Nanobody design against a HigA family antidote

A lone tryptophan, set on a helix, is the most distinctive residue of this site, which also holds charged side chains and a short loop. The target is an addiction module HigA family antidote from Betaproteobacteria, possibly one domain of it, and the binder is a nanobody. All structures here are computed, as is every verdict on whether binding rises, falls or holds.

Target sequence: MGMHNPPHPGQLIQHEVIVPLGLSLEQAADKFQVDVQYLGAVLAGQVELSTELAKGLEDAGVSTARAWLAMQSAFDRSRAV

Starting nanobody: EVQLQESGGGLVQAGGSLRLSCAASGRTDSITAMGWFRQAPGKEREFVAEITWKKGRTYYADSVKGRFTISRDNAKNTVYLQMNSLKPEDTAVYYCAARTPDGLFGYYWGQGTQVTVSS

This is the structural model for those sequences.
Amino acid sequence: MGMHNPPHPGQLIQHEVIVPLGLSLEQAADKFQVDVQYLGAVLAGQVELSTELAKGLEDAGVSTARAWLAMQSAFDRSRAV
Amino acid sequence: EVQLQESGGGLVQAGGSLRLSCAASGRTDSITAMGWFRQAPGKEREFVAEITWKKGRTYYADSVKGRFTISRDNAKNTVYLQMNSLKPEDTAVYYCAARTPDGLFGYYWGQGTQVTVSS
Repeated sequence: MGMHNPPHPGQLIQHEVIVPLGLSLEQAADKFQVDVQYLGAVLAGQVELSTELAKGLEDAGVSTARAWLAMQSAFDRSRAV
Repeated sequence: EVQLQESGGGLVQAGGSLRLSCAASGRTDSITAMGWFRQAPGKEREFVAEITWKKGRTYYADSVKGRFTISRDNAKNTVYLQMNSLKPEDTAVYYCAARTPDGLFGYYWGQGTQVTVSS
């Protein structure tokens, strides 16, 4: 079941993961093992969450890659009118 | 469904050391990371350190890097925080925290253990 009007996954990463840990963008990119400029774009809602980032989140112990990709899919469906 | 119990807190002089322990019980097979947060009086709870359960990757707050070391014993479902070169500003209640997949973004929390560093 998807959320009605779900947020971009980058908003969830920013507010639910990065802020509580007090991470800078560079520290978060290192933690999730992704490019810093790419991560910034995802957090701004400008690009989709990739499989690479989903795996990096999972490897850092933050949910599962499947859950993150499902959130991206739910966001994509909510934008398709 | 995960319970966490901290131990090892106490009073120590500045420059000294303490080792905190946190044992997990309950549905521990789902733990993906464990770590420590701390809260000083009148301040927000802040991140201290975390270790991932399978690969053992560690993360530290800048204020403790080089002084604190997190480690784990998966067989005992226990995480440790070795605190060296302690400063008065490290004085806080230290909370053990555990991540699970069903918690999504959140943590299970322990009751906390007091660490007091005197000058």

Numbering runs sequentially along each chain and follows no antibody scheme. Each set of mutations is made in the binder and compared with the working design, the best so far.

1. Q: Would P101R hurt how this binder sticks to the target? A: No, it likely has no real effect. In CDR3, Pro101 only grazes target Ser63 and Thr64, while arginine packs against Thr64. Binder Arg99 gains contact with target Val62, but links to target Gln27 and Gln33 disappear, perhaps cancelling the gains. The mutation is set aside.

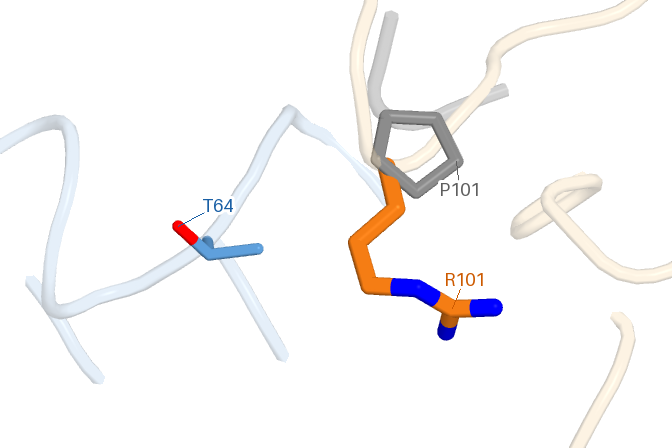
P101R beside target Thr64, with the old side chain gray, the new one orange and target residues blue. Here and below, any dashes link polar atoms that lie close in one sampled model; only those that persist from model to model count as bonds in the text.

2. Q: After T52K, how well does this binder bind? A: Probably far less well. Thr52 in CDR2 rests against target Ala60, and with lysine no reliable pose emerges. A long, positive side chain may fit poorly against this small nonpolar residue. Thr52 stays.

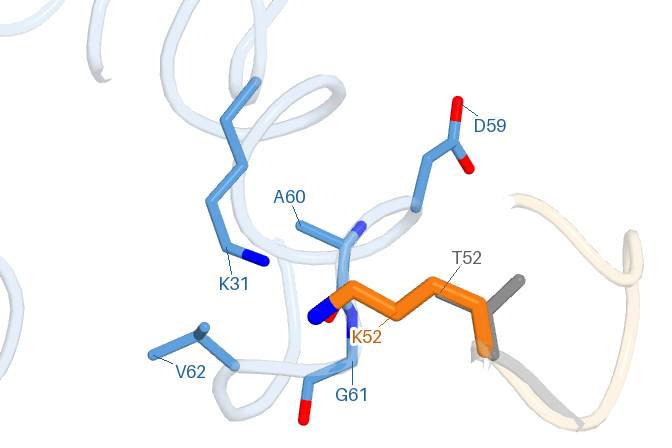
T52K laid onto the earlier pose, with target Lys31, Asp59, Ala60, Gly61 and Val62.

3. Q: Is T52V/Y59S a good or bad idea for binding? A: A bad idea; predicted binding drops sharply. These CDR2 residues originally pack against target Ala60 and Lys31, respectively, and the variant cannot be placed with confidence. Valine removes a hydroxyl and serine removes a ring, but their effects cannot be separated. Neither is kept.

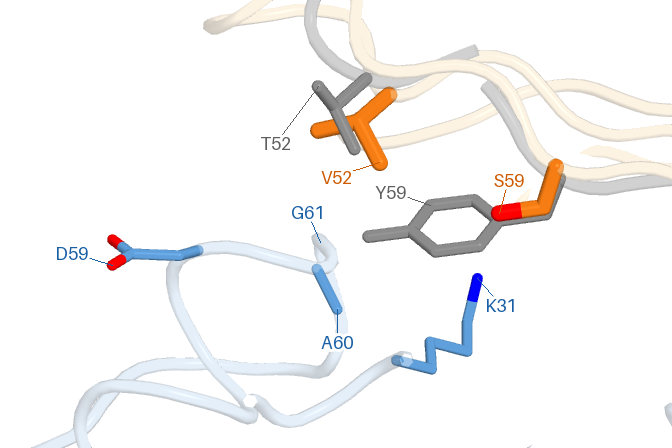
T52V/Y59S with target Lys31, Asp59, Ala60 and Gly61.

4. Q: Does E50S/L104F damage the interface? A: Yes, binding is expected to suffer badly. Glu50 in CDR2 forms a salt bridge with target Lys31, while Leu104 in CDR3 brushes target Val62, Ser63 and Met71. The variant has no dependable pose. Losing the charge pair is a plausible cause, though the added ring could also matter. Both mutations are dropped.

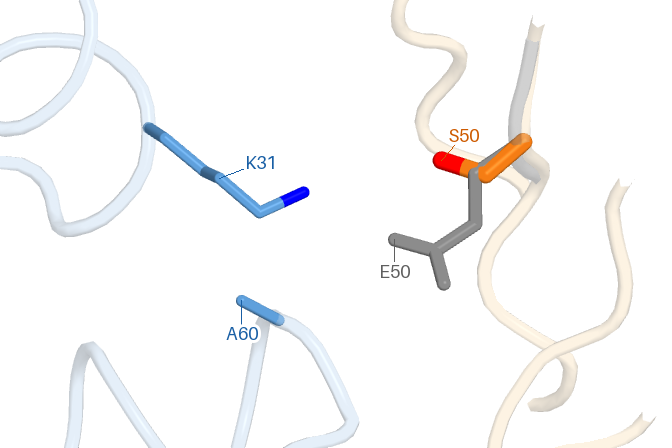
E50S laid onto the earlier pose, with target Lys31 and Ala60.

5. Q: Would R57K weaken the binder's hold? A: Yes, it is predicted to hurt. Arg57 in CDR2 hydrogen-bonds to the backbone of target Lys31 and to target Gln33, against which it also packs. Lysine leaves the pose uncertain. It keeps the charge, so arginine's reach and multiple hydrogen-bond donors seem to matter. Arg57 stays.

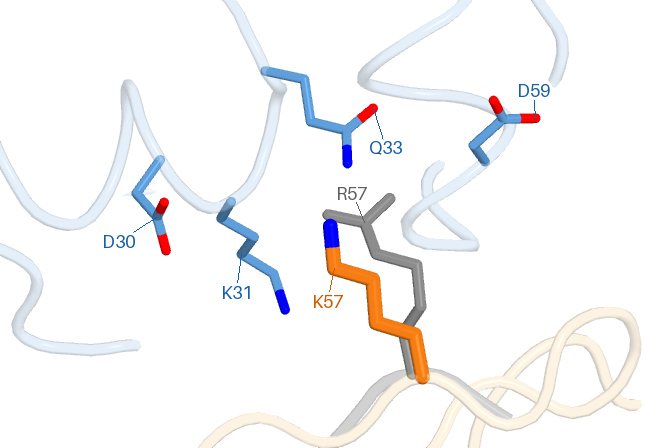
R57K with target Asp30, Lys31, Gln33 and Asp59.

6. Q: How well does the binder bind after K55F? A: Probably about as well as before. Lys55 in CDR2 trades its salt bridge with target Asp59 for phenylalanine packing on the same residue. Binder Lys54 forms a new salt bridge with target Glu58, which may compensate. The working design is unchanged.

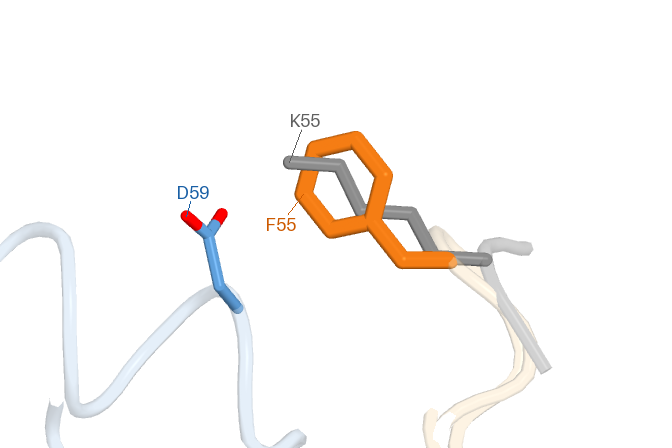
K55F beside target Asp59.

7. Q: R99N: good idea or bad idea for binding? A: Bad; computed binding falls steeply. Arg99 in CDR3 makes only glancing contact with target Val17, Leu21, Gly61 and Val62, yet asparagine yields no convincing pose. Such light contacts do not explain so large a loss. Arg99 stays.

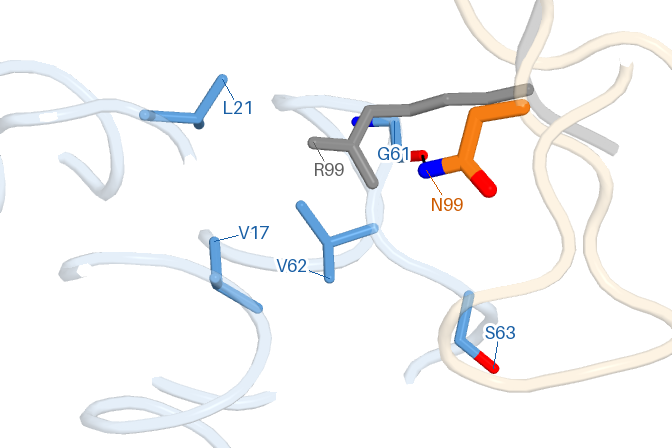
R99N with target Val17, Leu21, Gly61, Val62 and Ser63.

8. Q: Can you tell whether G103L damages the interface? A: It is expected to benefit binding instead. Neither glycine nor leucine at this CDR3 position touches the target steadily, so contacts offer no explanation. Replacing a flexible glycine might help settle the loop. G103L enters the working design.

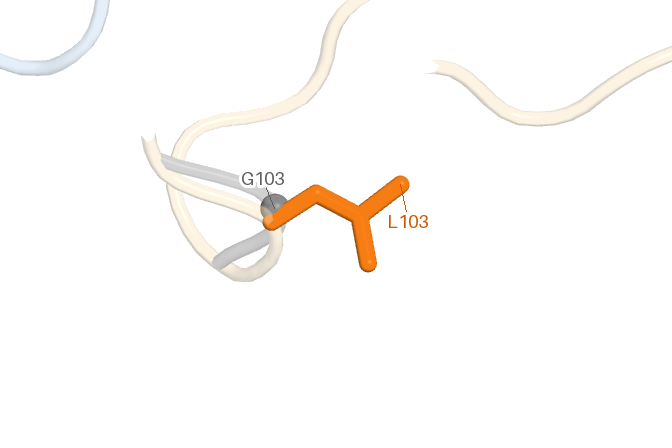
G103L, with no target residue close enough to be drawn.

9. Q: Would K55R/R57I hurt binding? A: Yes, it is predicted to hurt greatly. Lys55 pairs with target Asp59, and Arg57 now bonds to the backbones of target Asp30 and Lys31 as well as to Gln33. The variant finds no trustworthy pose. Isoleucine's side chain cannot hydrogen-bond, a plausible cause, though neither mutation is tested alone. Both are discarded.

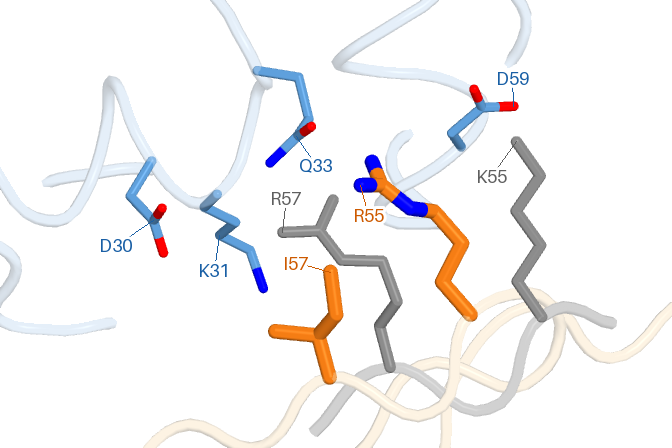
K55R/R57I with target Asp30, Lys31, Gln33 and Asp59.

10. Q: After T32S/R99F, how well does this binder bind? A: Probably much less well. Thr32 in CDR1 and Arg99 in CDR3 both pack against target Gly61, and Thr32 also hydrogen-bonds to its backbone. The variant's placement is unreliable. Serine loses a methyl group and phenylalanine swaps charge for a ring; either could be responsible. Neither is retained.

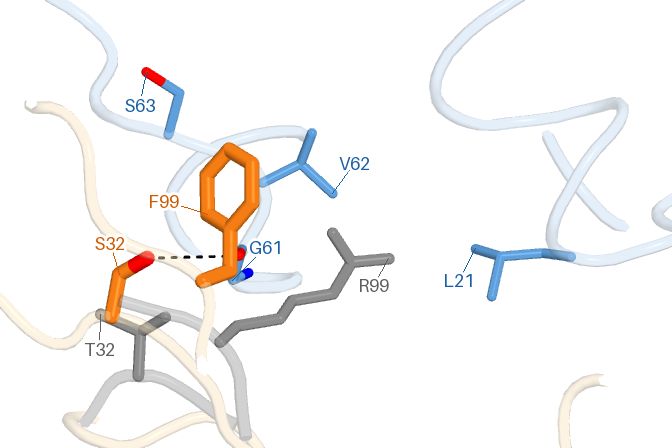
T32S/R99F with target Leu21, Gly61, Val62 and Ser63.

11. Q: Is R57E a good or bad idea? A: A bad idea, with a large predicted drop. Arg57 bonds to the backbone of target Asp30 and Lys31 and to Gln33, while glutamate gives no credible pose. It cannot donate hydrogen bonds to backbone carbonyls, and target Asp30 may repel it. Arg57 remains.

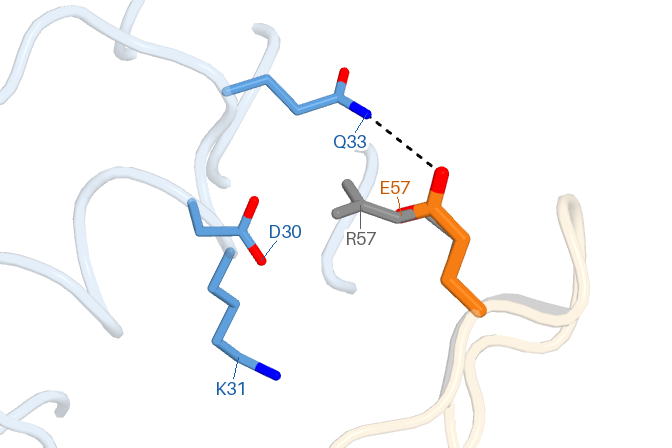
R57E with target Asp30, Lys31 and Gln33.

12. Q: Does Y107F damage the interface? A: No, it is predicted to improve binding. Tyr107 in CDR3 just skims target Leu21, and phenylalanine, which lacks the hydroxyl, makes no lasting target contact. The contacts do not account for the gain. Y107F joins G103L in the working design.

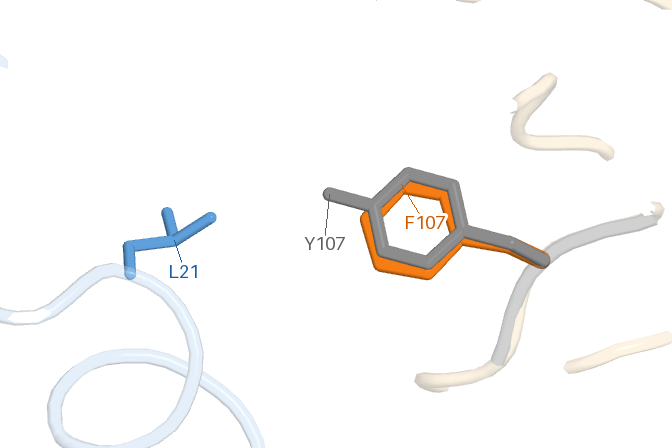
Y107F near target Leu21.

13. Q: Would F105V hurt how this binder sticks? A: No, little change is expected. Phe105 in CDR3 packs against target Leu12, Glu16, Trp68 and Met71. Valine keeps the first three and exchanges Met71 for Val17, suggesting that this largely hydrophobic patch does not require a ring. Phe105 stays.

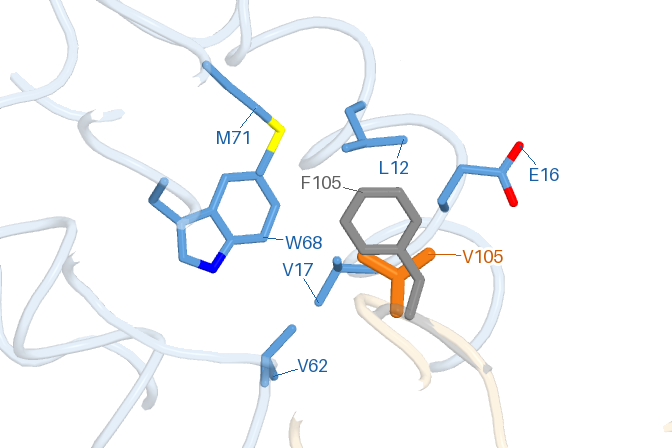
F105V with target Leu12, Glu16, Val17, Val62, Trp68 and Met71.

14. Q: After Y59T/P101R, how well does this binder bind? A: Probably better than before. Tyr59 packs against target Lys31, whereas threonine hydrogen-bonds to it and packs against target Leu23. Arg101, like the proline it replaces, only grazes target Thr64. Threonine's hydroxyl and methyl seem suited to its charged and nonpolar neighbors, and P101R alone was neutral earlier, but Y59T is not tested separately. Both are carried forward.

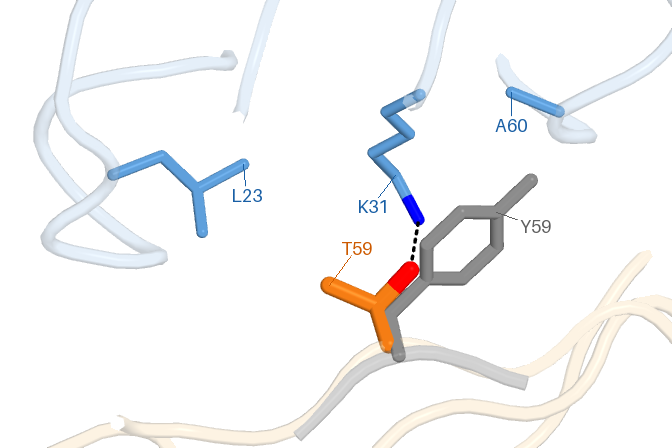
Y59T with target Leu23, Lys31 and Ala60.

15. Q: R99K: good idea or bad idea? A: Bad; modelled binding drops a long way. Arg99 now packs against target Val62, while lysine merely brushes Ala60, Gly61 and Val62. Binder Thr59 also loses contact with target Leu23. With asparagine also faring poorly, arginine's length and flat tip may matter beyond its charge. Arg99 is kept.

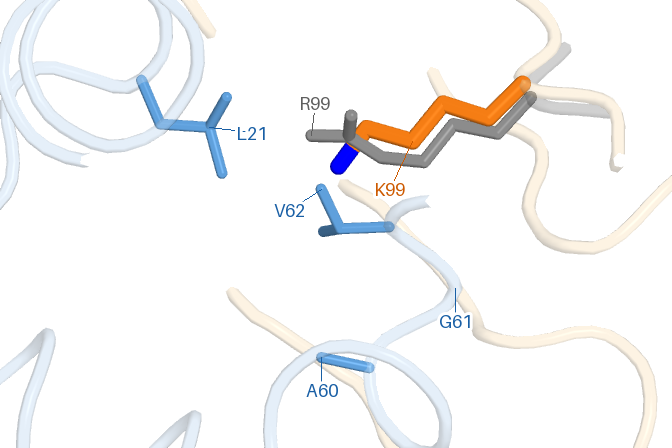
R99K with target Leu21, Ala60, Gly61 and Val62.

16. Q: Can you tell whether T59M/R99G damages the interface? A: Yes, predicted binding suffers severely. Met59 gives up threonine's Leu23 contact and Lys31 hydrogen bond to pack against target Gln27, Asp30 and Lys31. Gly99 loses the packing on target Val62 and scarcely reaches Gly61. The pose shifts: binder Thr32, Phe47 and Thr52 lose their packing partners, while binder Ala33, Phe37 and Phe47 find new ones. Neither mutation can be blamed alone, and both are dropped.

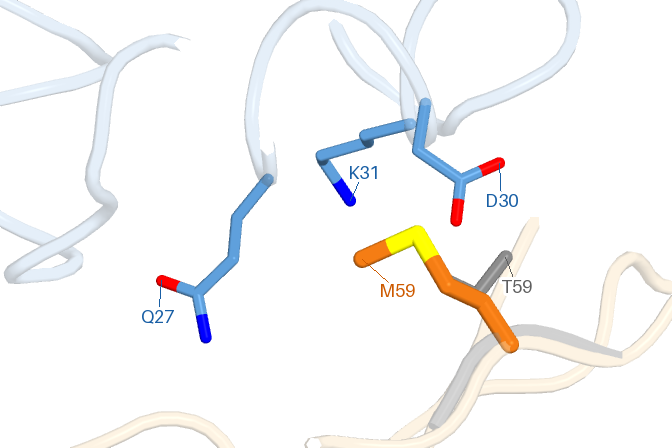
T59M with target Gln27, Asp30 and Lys31, the old binder laid onto the new pose.

17. Q: Would T32L hurt binding? A: Yes, it is predicted to. Leucine packs against target Gly61 and Ser63 but lacks threonine's hydrogen bond to the Gly61 backbone. Binder Phe105 gains contact with target Met71, while binder Thr59 loses target Leu23. Extra packing apparently cannot replace the polar link. Thr32 stays.

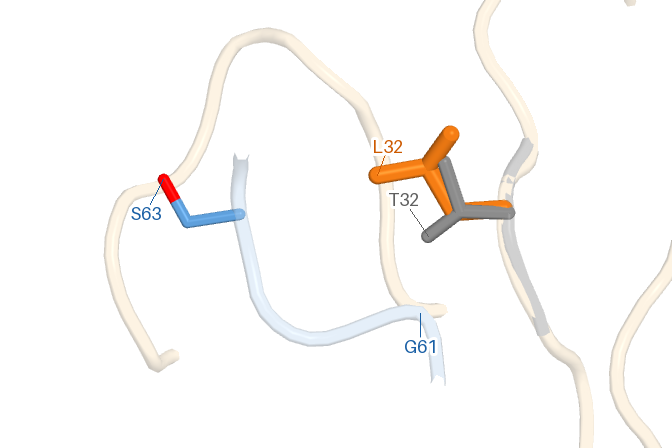
T32L with target Gly61 and Ser63.

The best design overall carries Y59T/P101R/G103L/Y107F. It is predicted to bind far better than the starting nanobody, and its interface is modelled with confidence.

Final nanobody: EVQLQESGGGLVQAGGSLRLSCAASGRTDSITAMGWFRQAPGKEREFVAEITWKKGRTTYADSVKGRFTISRDNAKNTVYLQMNSLKPEDTAVYYCAARTRDLLFGFYWGQGTQVTVSS

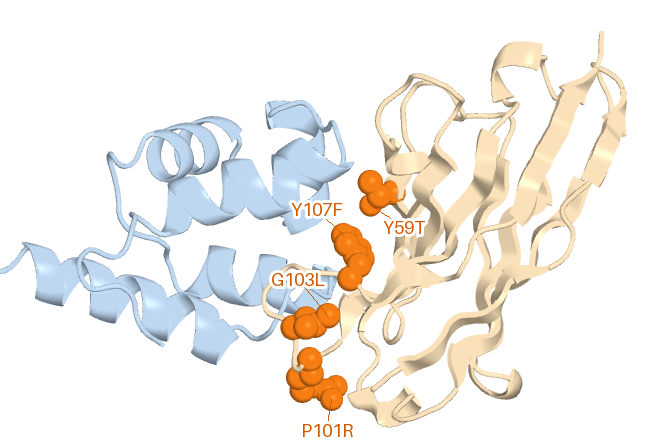
The final complex, with the target pale blue, the binder pale orange and side chains that differ from the start as orange spheres.

For this target, the predictions favor a polar CDR2 surface around target Lys31. Binder Glu50 supplies the opposite charge, Thr59 adds a hydrogen bond while touching target Leu23, and Arg57 bonds to the backbone of target Asp30 and Lys31. Along target Ala60, Gly61 and Val62, they favor compact threonines at binder positions 52 and 32 and arginine at 99.

Hydrophobic contacts complete the modelled interface: binder Phe47 on target Leu21, Leu104 on target Met71, and Phe105 on target Trp68, where valine also serves. Binder Asp62 hydrogen-bonds to target Gln27, and Lys55 pairs with target Asp59, though that bridge appears replaceable. Leucine at binder position 103 and phenylalanine at 107 are favored despite making no steady contact.

The predictions argue against replacing binder Arg57 or Arg99, even with lysine, and against lysine at 52 or leucine at 32. Removing binder Glu50 also looks risky, although that evidence comes only from a double mutation.